Designing a minibinder against a Chloroflexota peptide deformylase

The target is a peptide deformylase from Chloroflexota, an enzyme that removes the formyl group from newly made proteins. The site includes a helix near its C-terminus and the neighbouring loops, strands and helices.

Target sequence: MMPERTVVLLGDPRLRQKAKTVTRFTPELKQLAQDMLDTMRHYQGVGLAGPQIGVLLRIFVAEIPADRDNGGSPHPQSGKTYILVNPKITRAAAELVEGEEGCLSIPGWRGLVARPAWVEVRAQDLQGRRHKYRVDGLLARIFQHEMDHLDGILYIDRIAGQDKLWREEAEESVELAADTALSLSDSTR

The starting binder has 65 residues and two helices: GLSESERRRIMIFELEGRALEVAGQIIALANSPDAQSPRTQRKIEALKAELRATLEMIRRLRAMQ

All structures and binding effects here are computed, and however reasonable they look, none has been measured. Each mutant is made from the running best and compared with it.

What does A23L+R62W do to the starting design? Binder Ala23 rests on target Ala177, and binder Arg62 forms a salt bridge with target Glu171.

Prediction: The mutant is predicted to bind worse and cannot be placed reliably. Leucine may crowd a close helix contact, and tryptophan cannot keep the salt bridge.

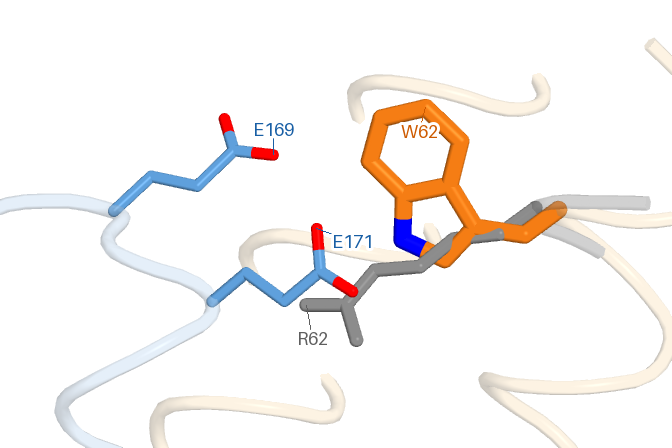
R62W on the earlier pose near Glu169 and Glu171, with the old side chain gray, the new one orange and target residues blue. The close-ups each come from a single predicted structure, whose polar contacts are dashed; some don't hold up in repeat predictions, and the text doesn't count them.

How does L20F+Q36L fare? Binder Leu20 lies against target Pro107 and Val174, and binder Gln36 against target Arg189.

Prediction: Predicted affinity is lower, and the binding mode is uncertain. A rigid ring may fit poorly between the helices, though the loss of polar Gln36 could also matter.

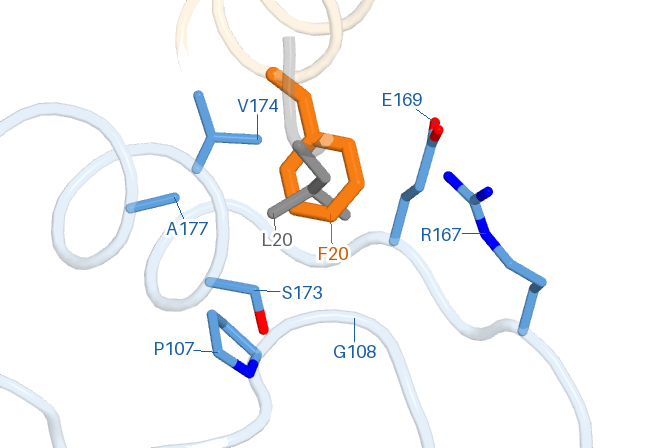
L20F near target Pro107, Val174 and Ala177.

What happens with A63P+Q65F? Neither residue, both in the binder's C-terminal tail, has a lasting target contact.

Prediction: The pair is predicted to stabilize the complex and becomes the running best. The binder shifts, and Phe65 settles among target Val46, Glu101, Gly102, Leu138, Arg141, Ile142 and His145, with backbone hydrogen bonds to Gly102 and Leu104. Pro63 touches target Val46, and its backbone bonds to Arg110. Elsewhere, binder Phe13 loses its contacts, while Ser5 and Arg8 reach target Glu100 and Arg59 reaches target Gln44. The ring probably anchors the tail in this partly hydrophobic pocket, and proline may stiffen the approach.

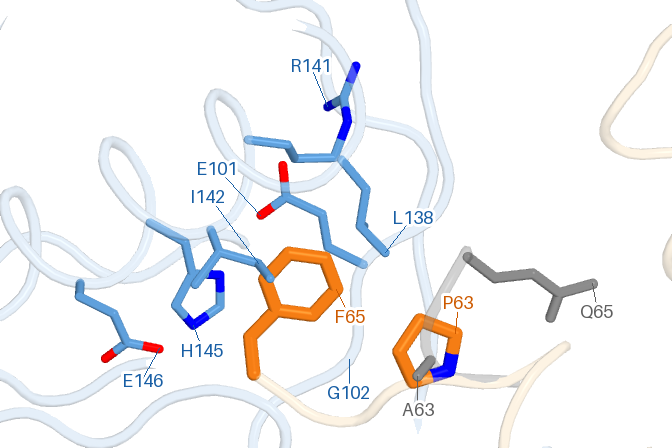
Q65F and A63P, with the old binder laid onto the new pose, near target Leu138, Ile142 and His145.

What is the effect of K48M+R59E+R62Q? Binder Lys48 hydrogen-bonds to target Ser185 and the Leu182 backbone, Arg59 bonds to target Gln44, and Arg62 pairs with target Glu168 and Glu171.

Prediction: These replacements are predicted to be harmful. Met48 keeps only packing contacts, Glu59 still bonds to Gln44, and Gln62 trades the salt bridges for a hydrogen bond to Glu168. Removing positive charge probably suits this acidic surface poorly.

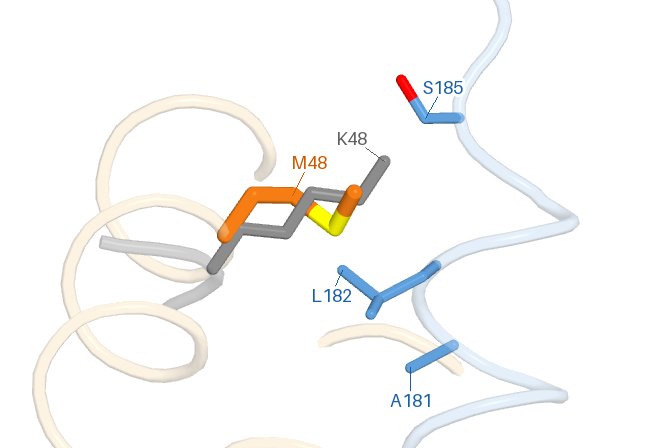
K48M beside target Ala181, Leu182 and Ser185.

What about L20M+F65H? Binder Leu20 touches target Val174, and Phe65 occupies the pocket.

Prediction: Predicted affinity is far lower, with no dependable pose. Histidine is smaller and more polar than phenylalanine and may anchor the tail poorly, although methionine could share the blame.

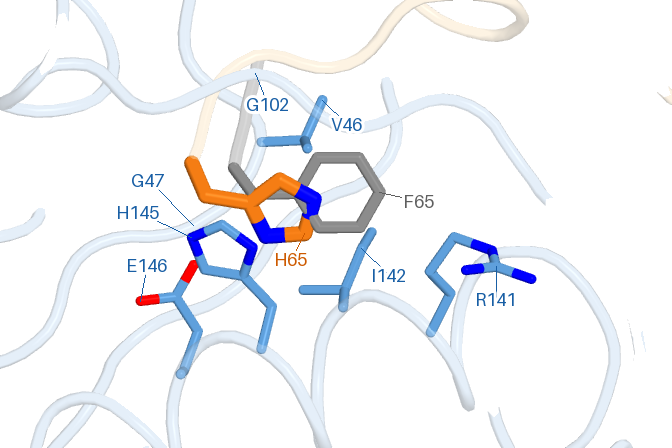
F65H among target Val46, Ile142 and His145.

Where does R8W+L55M lead? Binder Arg8 forms a salt bridge with target Glu100, close to the like charge of Arg110, and binder Leu55 meets target Ala178.

Prediction: The mutant is predicted to bind worse. Met55 spreads across target Val174, Glu175 and Ala178, but Trp8 finds no steady partner, and binder Ser5 also lets go of Glu100. The lost polar links may outweigh the added packing.

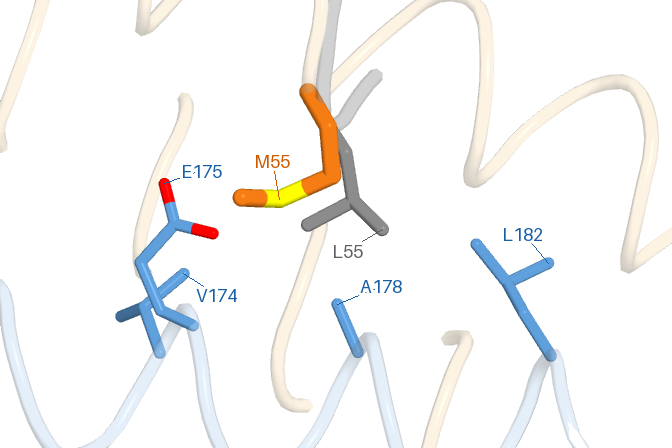
L55M beside target Val174, Glu175 and Ala178.

How does the complex respond to L20R+R59N? Binder Leu20 sits on target Val174, and binder Arg59 hydrogen-bonds to target Gln44.

Prediction: The pair is predicted to destabilize it. Arg20 still meets Val174, but puts a charge against a hydrophobic side chain. Asn59 only grazes Gln44, probably being too short to keep the bond.

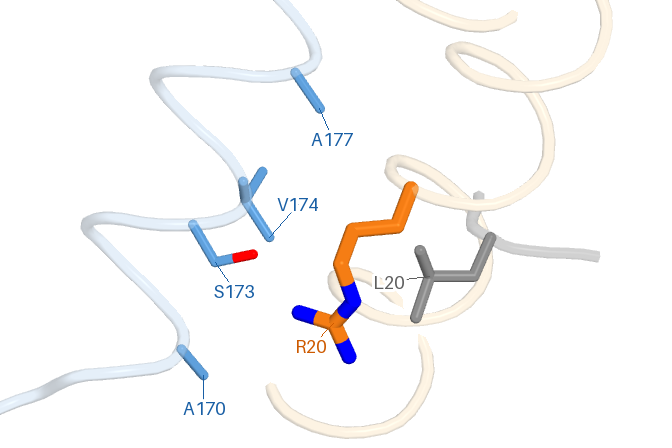
L20R near target Ser173, Val174 and Ala177.

What comes of A23R+R60Y+F65W? Binder Ala23 faces target Ala177, Arg60 lies against target Asp67, and Phe65 sits in the pocket.

Prediction: This mutant is predicted to bind far worse, and its placement is unreliable. Arginine and tryptophan may be too bulky for their spots, and tyrosine removes a positive charge beside an aspartate.

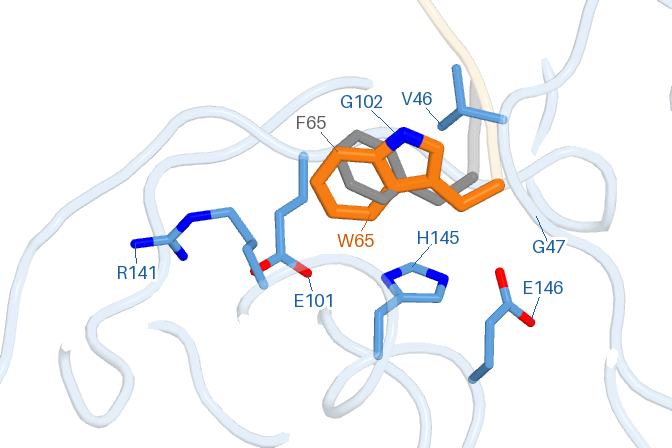
F65W among target Val46, Arg141 and His145.

What does S5H+A30V+F65Q change? Binder Ser5 hydrogen-bonds to target Glu100, Ala30 touches target Leu184, and Phe65 holds the pocket.

Prediction: Predicted affinity is lower. His5 adds contacts with target Leu112 and Trp166, and Val30 with target Ser185. Gln65 keeps the backbone bonds and adds one to target Gln52, but no longer lies against Glu101, Leu138 or Arg141. The emptier pocket is a likely cost, as is the lost salt bridge from binder Arg62 to target Glu171.

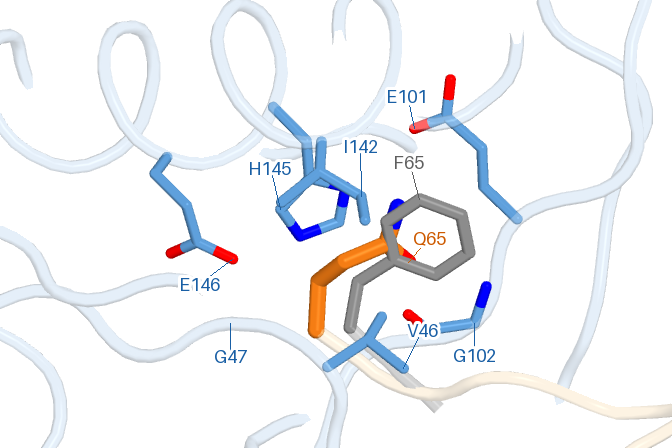
F65Q among target Val46, Ile142 and His145.

How does L51Y+R60L compare? Binder Leu51 nestles against target Ala178 and Leu182, and binder Arg60 against target Asp67.

Prediction: The pair is predicted to be very harmful, leaving the pose in doubt. Tyrosine may wedge the helices apart, while leucine offers the aspartate no polar partner.

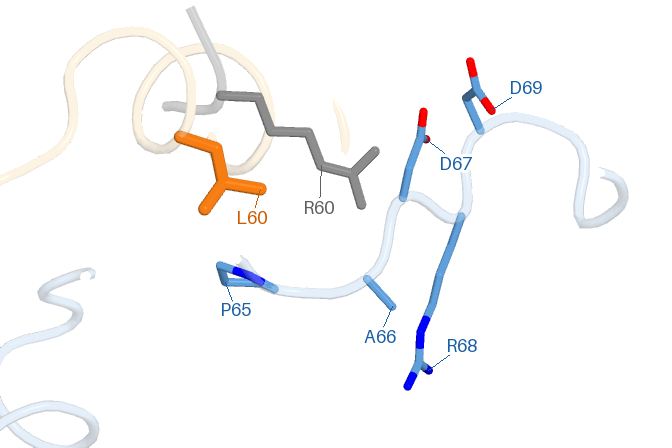
R60L near target Asp67 and Arg68.

What follows from A30V+A49G? Binder Ala30 touches target Leu184, while Ala49 has no steady contact.

Prediction: The mutant is predicted to bind better and is carried forward. Val30 reaches target Leu184, Ser185 and Thr188, and binder Lys48 gains a salt bridge with target Asp186. Gly49 stays clear of the target. A closer fit at this end of the helix may help, but neither replacement is tested alone.

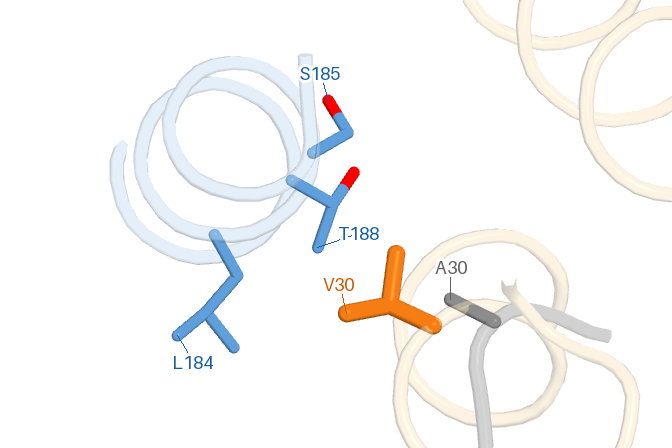
A30V beside target Leu184, Ser185 and Thr188.

What if the next mutant is V30A+E45Q? Binder Val30 has the contacts just described, and binder Glu45 brushes target Arg189.

Prediction: The pair is predicted to be harmless, with about the same affinity, and the running best stays. Ala30 keeps only Leu184, and Gln45 has no steady contact. Either valine's extra reach matters little or other changes offset its loss, such as a new bond from binder Lys48 to the Leu184 backbone.

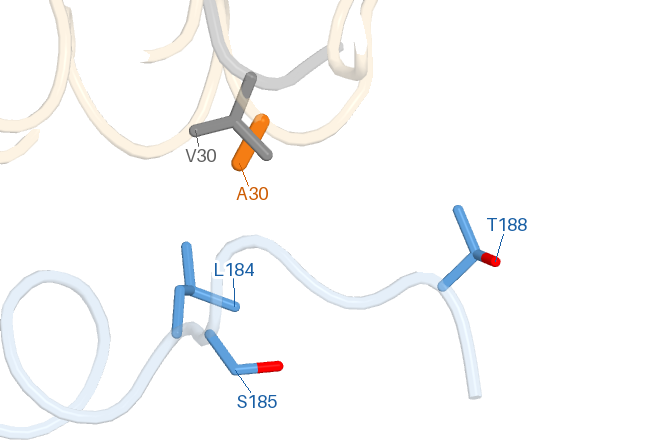
V30A beside target Leu184, Ser185 and Thr188.

What does Q41L+F65R do? Binder Gln41 skims target Thr188, and Phe65 fills the pocket.

Prediction: Predicted affinity is much lower, and no clear binding mode emerges. A positive charge is probably unwelcome among target Leu138, Ile142 and Arg141, though Leu41 may contribute.

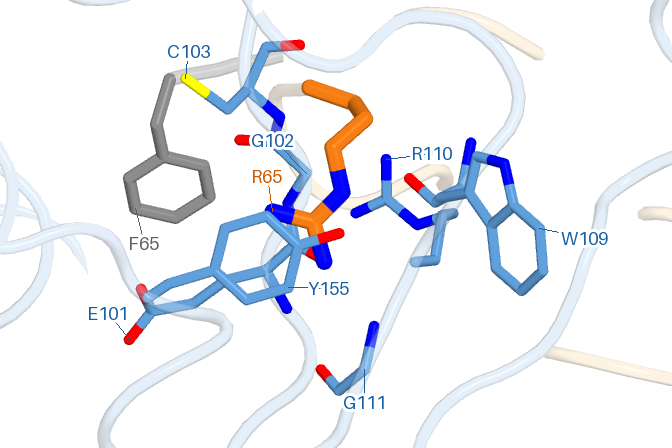
F65R laid onto the earlier pose, near target Glu101, Gly102 and Arg110.

And V30A+E45A+F65Q? Binder Val30 meets target Leu184, Ser185 and Thr188, Glu45 is just within reach of target Arg189, and Phe65 is in the pocket.

Prediction: The combination is predicted to destabilize the complex severely, and its pose cannot be trusted. Since changes at 30 and 45 were tolerated together, losing the ring is the main suspect. The earlier F65Q mutant kept its pose, however, so context seems to matter.

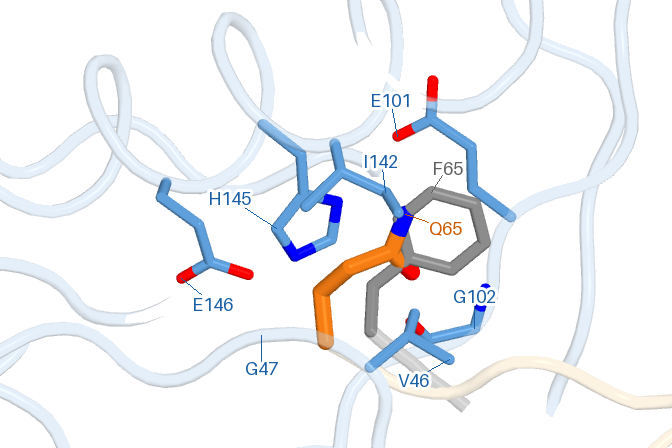
F65Q near target Val46, Gly102 and His145.

How does M57L+R59L+R62Q turn out? Binder Met57 grazes target Asn70, Arg59 bonds to target Gln44, and Arg62 lies against target Arg110, Glu168 and Glu171, with a salt bridge to Glu168.

Prediction: It is predicted to bind worse. Leu57 loses contact, Leu59 scarcely reaches Gln44, and Gln62 keeps only a hydrogen bond to Glu168. Again, the long, positive side chains seem better suited here.

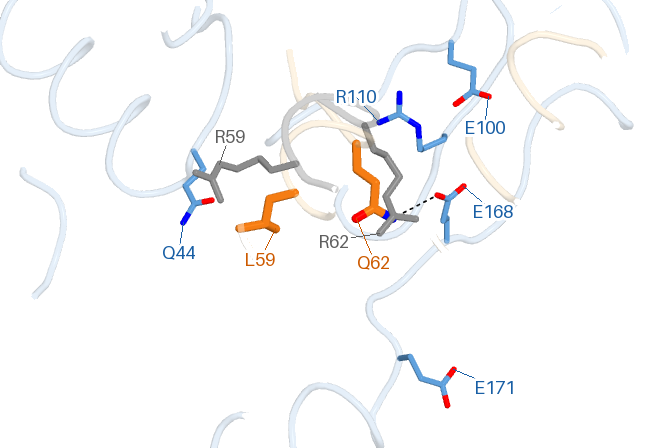
R62Q and R59L near target Gln44, Glu168 and Glu171.

What is the effect of S5H+I12V+M64K? Binder Ser5 lightly touches target Glu100, and Ile12 has no steady contact. Binder Met64 lies along target Gly102, Cys103 and Leu104, its backbone bonded to Val46.

Prediction: The set is predicted to be helpful and becomes the running best. Lys64 keeps the backbone bond and the Leu104 contact, and adds salt bridges to target Glu171 and Glu175. His5 rests on target Leu112, while Val12 makes no contact. The new charge pairing is a plausible cause, though it is not isolated.

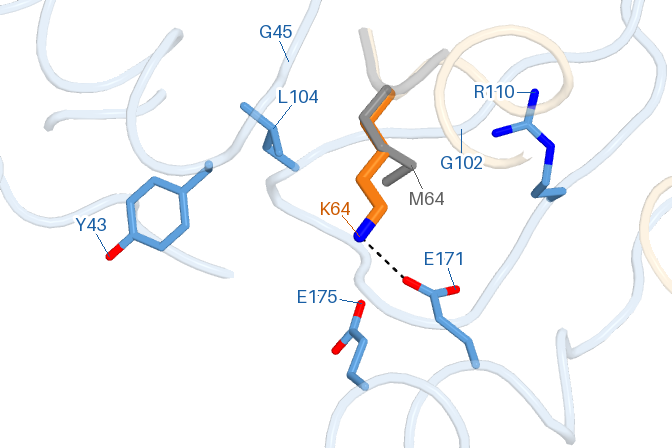
M64K near target Leu104, Glu171 and Glu175.

What happens with F13R+P63A? Binder Phe13 has no lasting target contact, while Pro63 touches target Val46 and bonds through its backbone to Arg110.

Prediction: The mutant is predicted to bind far worse. Ala63 keeps the same contacts and Arg13 gains none, so contacts do not explain the drop. A floppier tail or a disturbed binder fold is possible.

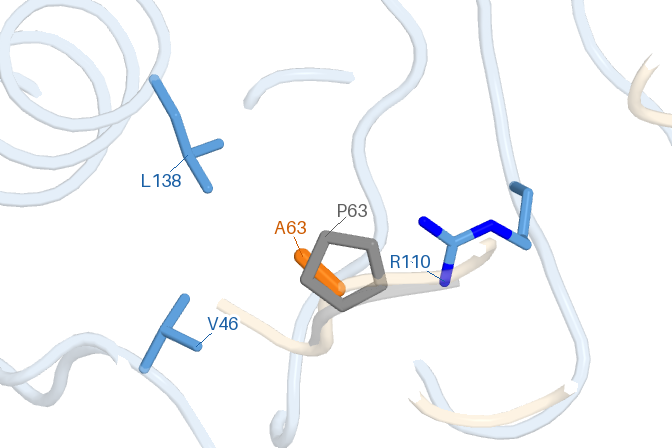
P63A near target Val46, Arg110 and Leu138.

How does R8E+I44M fare? Binder Arg8 pairs with target Glu100, and binder Ile44 brushes target Ser185.

Prediction: Predicted affinity is lower. Met44 remains marginal, binder Ile27 loses target Leu184, and Glu8 puts a negative charge beside Glu100. Turning attraction into repulsion is the likeliest cause.

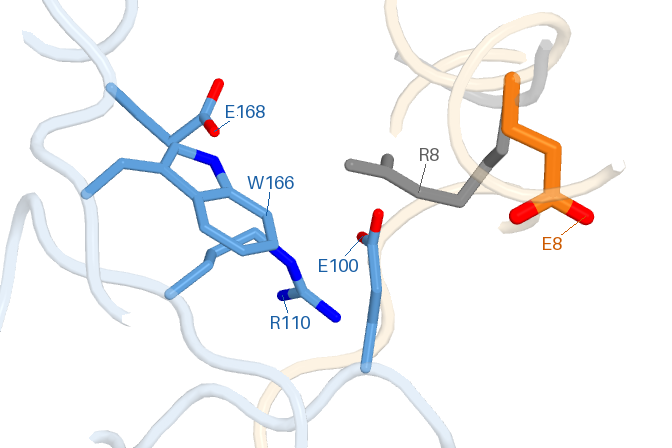
R8E near target Glu100 and Arg110.

The overall best carries S5H+I12V+A30V+A49G+A63P+M64K+Q65F. It is predicted to bind far better than the start, with a confidently modelled interface.

Final sequence: GLSEHERRRIMVFELEGRALEVAGQIIALVNSPDAQSPRTQRKIEALKGELRATLEMIRRLRPKF

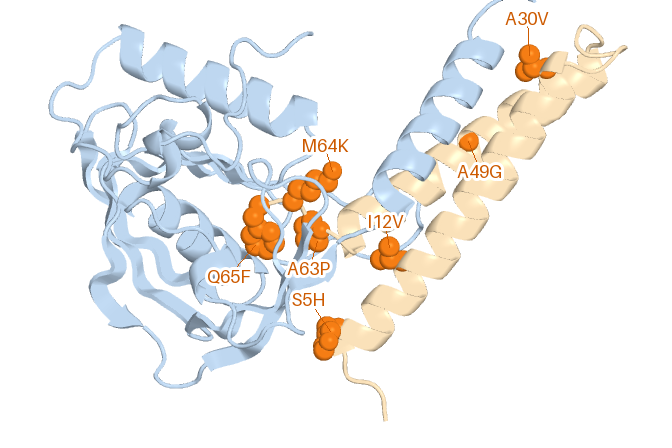
The final complex, with the target pale blue, the binder pale orange and side chains that differ from the start as orange spheres.

What does this target want from a binder? The predictions favor a tail ending in Phe65, set among target Leu138, Arg141, Ile142 and His145. Every mutant replacing it, whether with histidine, glutamine, tryptophan or arginine, is predicted to bind worse. They also favor Pro63 and Lys64 just before it, the lysine facing target Glu171 and Glu175.

Along the target's C-terminal helix, the predictions favor aliphatic binder residues: Leu20, a small Ala23, Ile26, Ile27, Leu51 and Leu55, with valine or alanine at 30. Around the edges, they favor positive charge, with binder Arg8 facing target Glu100, Lys48 facing Asp186, Arg60 facing Asp67 and Arg62 facing Glu168, plus Arg59 reaching Gln44. They argue against bulky or charged groups between the helices, and against neutralizing or reversing those edge charges. Because every mutant combines replacements, each single-position preference remains an inference.